User: The target is 1-(5-phosphoribosyl)-5-((5-phosphoribosylamino)methylideneamino)imidazole-4-carboxamide isomerase from Thermoplasmata: MDEYPVIKVRGGKIKVEDEVYRGKKVIEKMEKMIADYELVYVIDLDGCKKNSPNLELYKKVGGGIWLDACPRSVEDVMDIIVAGAEKITIWGMREEYFKEISEAVERDIFIGGKDVKWATEMVRKYNFRGIVIEEKQESMSKIETWKIFESQGFIRRVK

The starting design is a 63-residue minibinder: VRFLKYFRAWLRALEELRRDDPDGNGPAVRAVEQALQRAVRLVRDWRREHPDDPDPDEALLAA

The predicted pose of the binder on its target:
Amino acid sequence: MDEYPVIKVRGGKIKVEDEVYRGKKVIEKMEKMIADYELVYVIDLDGCKKNSPNLELYKKVGGGIWLDACPRSVEDVMDIIVAGAEKITIWGMREEYFKEISEAVERDIFIGGKDVKWATEMVRKYNFRGIVIEEKQESMSKIETWKIFESQGFIRRVK
Amino acid sequence: VRFLKYFRAWLRALEELRRDDPDGNGPAVRAVEQALQRAVRLVRDWRREHPDDPDPDEALLAA
């Protein structure tokens, strides 16, 4: 499958098609989306803004999650993996952590960033899975590349 | 590093327990999750307290 739905999580809640889900209904909705699409791409706003991602939610969902939570350390990535994320996007992290991350995990790691060339170099150097780029960015390499169409609510493989 | 080897082994065990537990939240699953979280917390605390010596194996020996 080359396309997955994108959702945003804040305070343990999600909004899908103008409907707000909370509590157990969040888990049920995410499970339904995962059953329908195999995987959901989650932008965790609490992770990115406060370094406090909604890990207990993901543990209860139990699989099918590609988490984009802006982890800031190797330990943050380890916590995400323990929570059960199958794919991880790392956004804004400096290179000095990448060797240990590459050694710690057997998960698909994707590098995001404003500098697509730098992200590509990091994927090649540390043997990560690929890159994630924003809608207006382009990749000139053959490295596995996924583009977020955030206004349309999906992520799509473009390389 | 011995911590990374143990982390990967315990994570594999957790995945197997989750696969065998239909709710994915049984007491065995929770116990292994908590042990892994505790280990990660110990490493995080060690590195914060010893920024010049980030060896996670020392954190495990100190605990």
């Amino acid at each position: 499958m080359d396309e997955y739905p994108v959702i945003k999580v804040r305070g343990g809640k999600i909004k899908v098609e103008d409907e707000v889900y909370r509590g157990k209904k969040v888990i049920e909705k995410m499970e339904k989306m995962i059953a329908d699409y195999e995987l959901v791409y989650v932008i965790d706003l609490d992770g990115c803004k406060k370094n406090s991602p909604n890990l207990e939610l993901y543990k209860k969902v139990g699989g099918g999650i590609w988490l984009d939570a802006c982890p800031r350390s190797v330990e943050d990535v380890m916590d995400i993996i323990v929570a059960g994320a199958e794919k991880i996007t790392i956004w804004g992290m400096r290179e000095e952590y990448f060797k240990e991350i590459s050694e710690a995990v057997e998960r698909d790691i994707f590098i995001g960033g404003k500098d697509v060339k730098w992200a590509t170099e990091m994927v090649r150097k540390y043997n990560f899975r690929g890159i994630v780029i924003e809608e207006k960015q382009e990749s000139m390499s053959k490295i596995e590349t996924w583009k977020i169409f955030e206004s349309q609510g999906f992520i799509r493989r473009v390389k | 590093v011995r911590f990374l080897k143990y982390f990967r082994a315990w994570l594999r065990a957790l995945e197997e327990l989750r696969r065998d537990d239909p709710d994915g939240n049984g007491p065995a699953v929770r116990a292994v999750e908590q042990a892994l979280q505790r280990a990660v917390r110990l490493v995080r605390d060690w590195r914060r307290e010893h920024p010049d010596d980030p060896d996670p194996d020392e954190a495990l020996l100190a605990a």

How does it sit on the target?

Reply: All structures and binding effects here are predicted, and none is measured. Two binder helices cover a mostly helical site. From the first, F3, F7 and L11 rest on a hydrophobic patch formed by target M78, I81 and V82. From the second, L36 and V40 join them, while R44 and R47 reach target acids E75, D76, D79 and E100.

User: The first round is L11R/Q37E. Binder L11 rests on target I81, and Q37 grazes target E56, K59 and V82. What happens?

Reply: Predicted binding is weaker, and no reliable pose emerges. A charge beside hydrophobic I81 may be costly, though either substitution could be responsible.

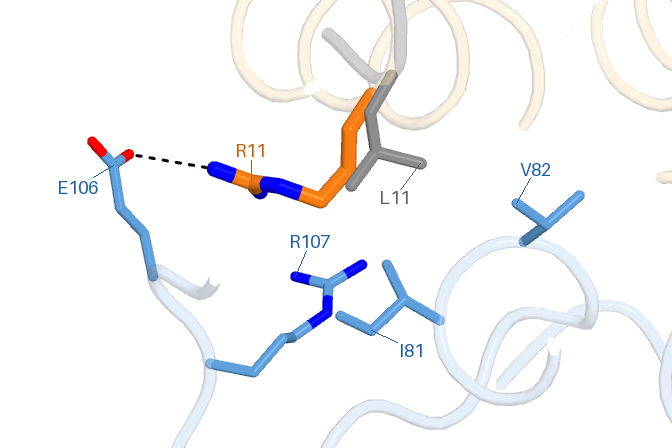
L11R near target I81, V82 and R107, with the old side chain gray, the new one orange and target residues blue. Dashes in these pictures mark polar contacts in a single prediction; the text goes by what most predictions agree on, which may be fewer bonds.

User: What about L14F/E33Y? Both original residues brush target V82, and E33 also brushes target K59.

Reply: The pair is computed to be unfavorable. The binder's placement is uncertain, so crowding by the aromatic rings is only a guess.

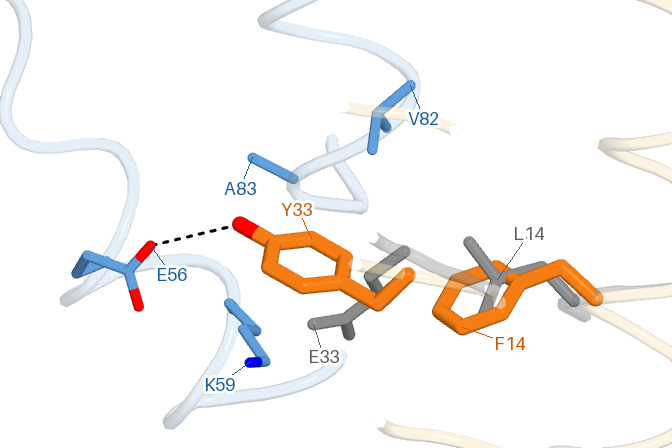
L14F/E33Y beside target E56, K59, V82 and A83.

User: And F7I/R44N? Binder F7 lies on target M78 and V82. R44 hydrogen-bonds to the target's E75 backbone and forms salt bridges with its D76 and D79.

Reply: Computed binding goes down sharply, with no dependable pose. Short, neutral asparagine cannot form those bridges, and isoleucine lacks the broad ring, so both losses may matter.

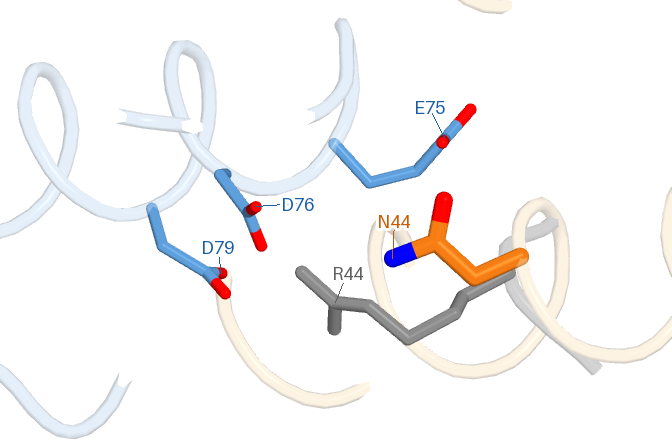
R44N, overlaid on the earlier design's pose, with target E75, D76 and D79.

User: F7D/Q37D replaces that same ring and the glutamine near target E56, K59 and V82. How does it fare?

Reply: The modelled interaction gets much weaker, and the binder has no clear placement. Burying aspartate against a hydrophobic patch probably costs it water without supplying a partner.

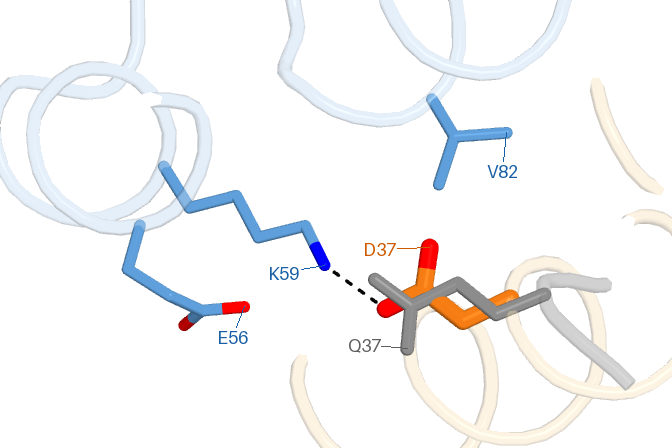
Q37D with target E56, K59 and V82.

User: What of F7D/R18E? Besides the ring on target M78, it replaces binder R18, which hydrogen-bonds to the target's V82 backbone.

Reply: Predicted binding is far weaker, with the pose unresolved. Glutamate cannot donate arginine's hydrogen bond, which may compound the loss of the ring.

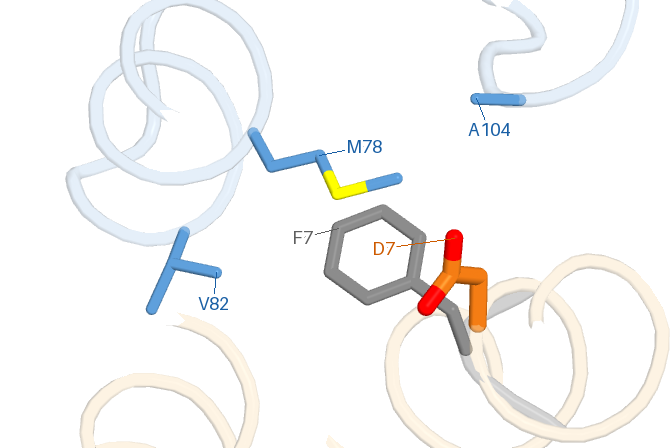
F7D, superimposed on the earlier design's pose, with target M78, V82 and A104.

User: E15D/E33D shortens two binder acids. E15 pairs with target R107, while E33 skims target K59 and V82. What follows?

Reply: Computed binding goes down. D15 keeps the salt bridge and D33 keeps the marginal contacts, so the contacts do not explain the decline.

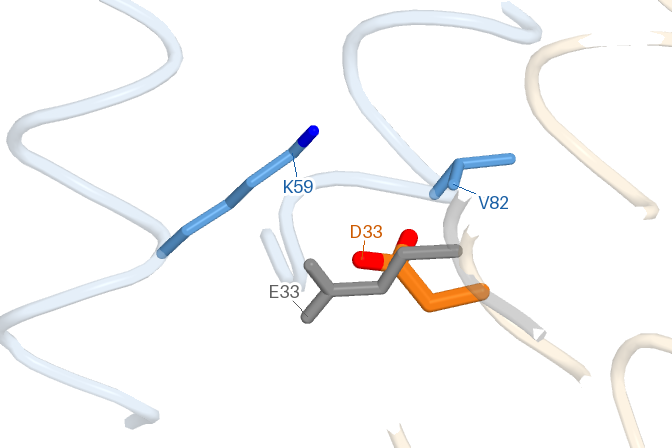
E33D beside target K59 and V82.

User: How about F7I/Q37Y, changing the ring on target M78 and V82 and the glutamine at the edge of that patch?

Reply: It is predicted to weaken binding greatly, and no trustworthy pose results. Every pair replacing binder F7 has fared badly, suggesting that the ring matters, although none isolates it.

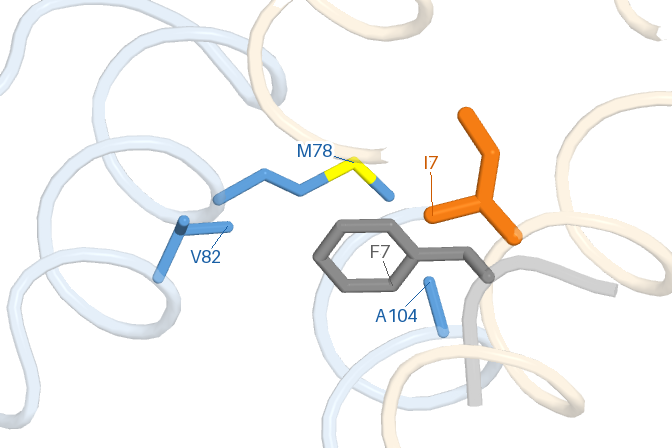
F7I with target M78, V82 and A104.

User: And E33K/R44N? Binder E33 lies near target K59, and R44 bridges to target D76 and D79.

Reply: This is computed to be highly unfavorable, leaving the placement uncertain. Lysine may repel target K59, while asparagine gives up the charge that suits the acids. The starting design remains the best design so far.

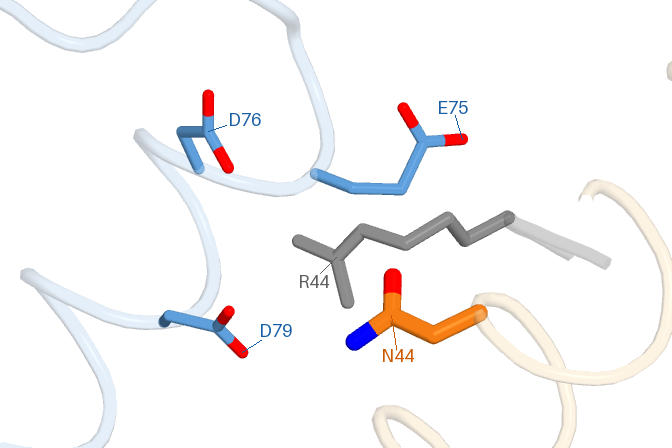
R44N facing target E75, D76 and D79.

User: The next round is K5E/V40I. Binder K5 has no lasting target contact, and V40 sits against target E75 and M78. What changes?

Reply: Predicted binding is stronger. I40 keeps those contacts and reaches target D79, and binder E33 gains a salt bridge to target K59. E5 makes no persistent contact. Isoleucine's extra carbon plausibly improves packing, though the charge reversal could contribute. Both substitutions carry forward.

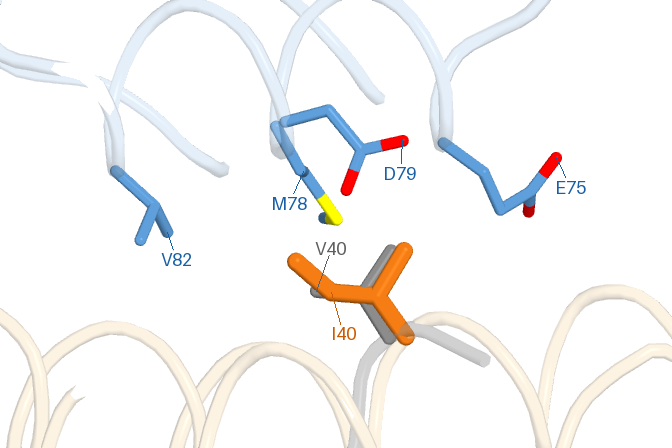
V40I among target E75, M78, D79 and V82.

User: On that background, what does R44A do? The arginine lies against target E75 and pairs with D76 and D79.

Reply: The modelled interaction gets weaker. A44 still touches E75, but both bridges vanish. Binder L4 shifts from target E100 to E103, and target K59 trades its bridge with binder E33 for a hydrogen bond with binder Q37. This lone substitution suggests that the acidic patch favors a long, positive side chain, and R44 stays.

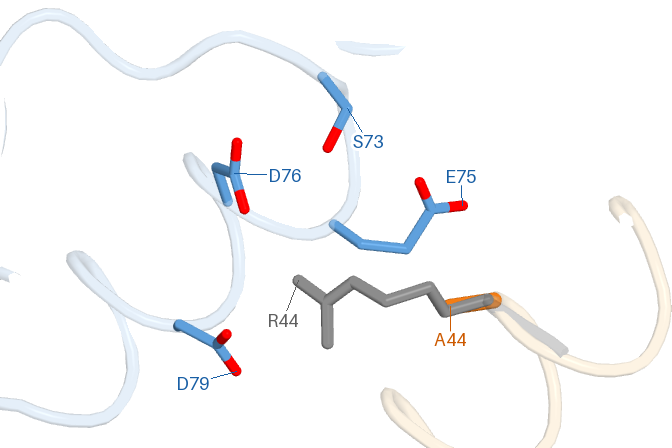
R44A with target S73, E75, D76 and D79.

User: What about R8S/E15W? Binder R8 hydrogen-bonds to the target's E103 backbone, and E15 pairs with target R107.

Reply: The pair is predicted to weaken binding and is dropped. S8 bonds to the target's A104 backbone instead, W15 leans on R107, and binder E33 loses its bridge to target K59. Tryptophan's packing perhaps fails to repay the lost charge pairing.

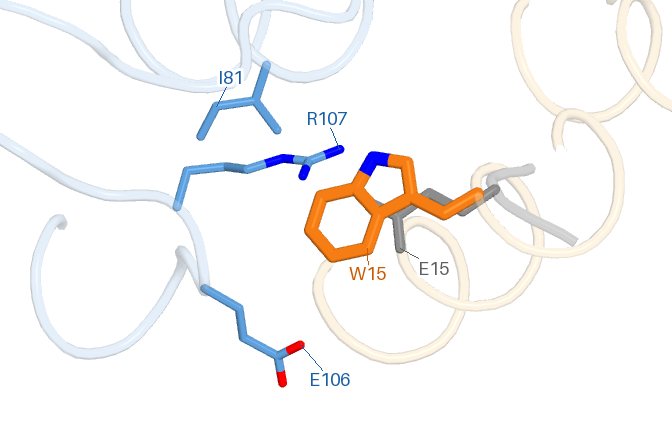
E15W near target I81, E106 and R107.

User: L11I changes the shape of the binder leucine on target I81. Does that matter?

Reply: Computed binding goes up. I11 touches both I81 and V82, and binder R8 now meets target E106, although binder F7 loses target V82 and the E33 bridge to target K59 disappears. Branching nearer the backbone seems to fit this patch better. L11I joins the best design so far.

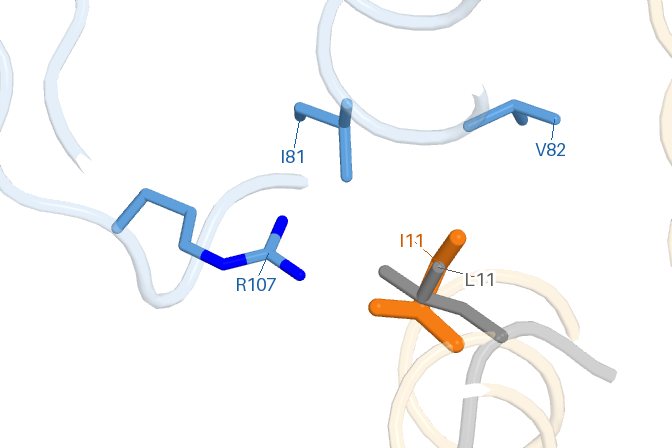
L11I beside target I81, V82 and R107.

User: And R12V/I40L? Binder R12 now forms a salt bridge with target E106, and I40 contacts target E75, M78 and D79.

Reply: Predicted binding is weaker, so neither is kept. V12 loses the bridge, while L40 retains the same neighbors and binder F7 regains target V82. The missing bridge is the likelier cause, but leucine's shape may also count.

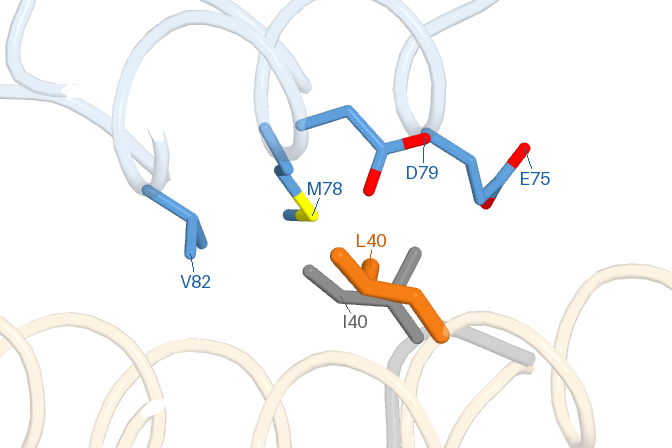
I40L among target E75, M78, D79 and V82.

User: What happens with F7D/I11R? Binder F7 currently covers target M78, I81 and A104, and I11 covers target I81 and V82.

Reply: Computed binding goes down steeply, and no credible pose is found. Both substitutions put charge into the hydrophobic center, which probably tolerates it poorly.

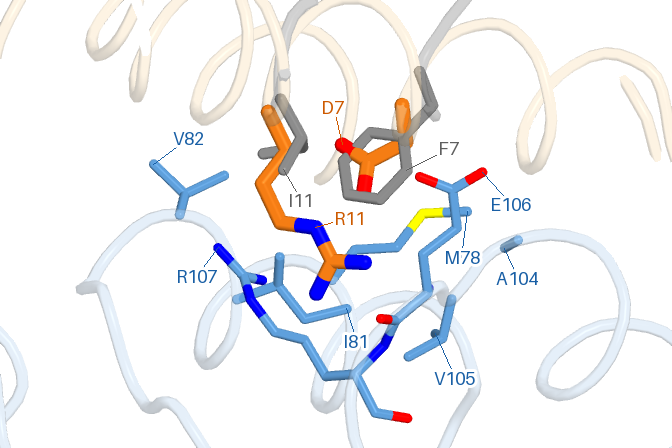
F7D/I11R, overlaid on the earlier design's pose, with target M78, I81, V82 and A104.

User: How does R18H/R47Y fare? Binder R18 bonds to the target's V82 backbone, and R47 bridges to target E75 and E100.

Reply: The modelled interaction gets far weaker, without a settled pose, so both arginines stay. Histidine may fall short of the backbone and tyrosine cannot form salt bridges, but their effects cannot be separated.

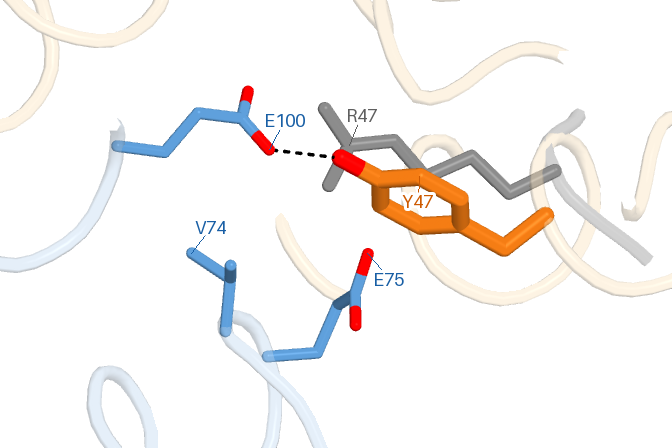
R47Y with target V74, E75 and E100.

User: And Q37L/E58A? Binder Q37 only grazes target K59 and V82, and E58, on the binder's third helix, has no stable target contact.

Reply: The pair is computed to be favorable, and both are kept. L37 settles against V82, binder E33 regains its bridge to target K59, and A58 makes no lasting contact. Leucine probably extends the hydrophobic interface, though E58A may contribute.

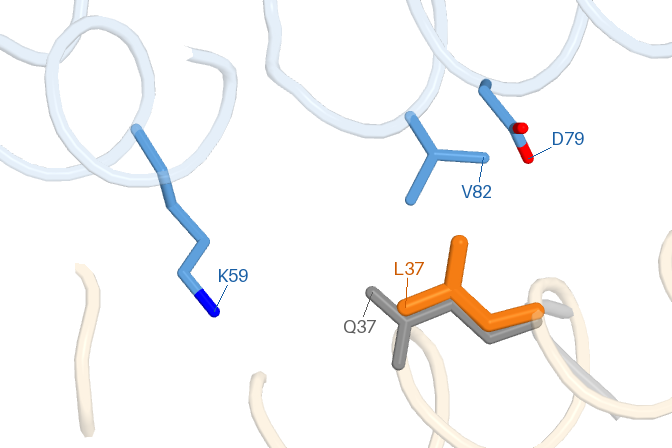
Q37L beside target K59, D79 and V82.

User: Which design is best overall, and what does this target want?

Reply: The best carries K5E/L11I/Q37L/V40I/E58A. Its predicted binding is far stronger than the starting design's, and its interface is modelled with confidence.

Its sequence is: VRFLEYFRAWIRALEELRRDDPDGNGPAVRAVEQALLRAIRLVRDWRREHPDDPDPDAALLAA

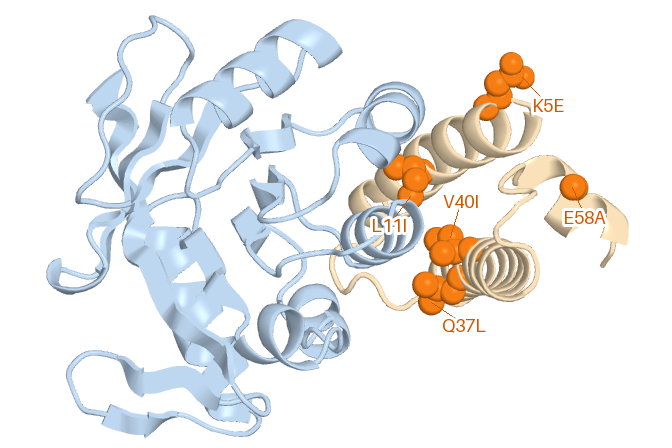
The whole final complex, with the target pale blue, the binder pale orange and side chains that differ from the start as orange spheres.

The predictions favor a hydrophobic center over target M78, I81 and V82. On the binder, that means an aromatic F7, branched I11 and I40, and leucine at 37, supported by F3 and L36. Of the retained substitutions, only L11I shows its benefit alone.

Around that center, they favor long, complementary charges: binder R44 for target D76 and D79, R47 for target E75 and E100, R12 for target E106, E15 for target R107, and E33 for target K59. Binder R8 and R18 add hydrogen bonds to the target's backbone.

Mostly on the evidence of paired substitutions, the predictions argue against replacing the binder's F7 ring, putting charge at 7 or 11, shortening the acids at 15 and 33 together, or removing the arginines that face the target's acids.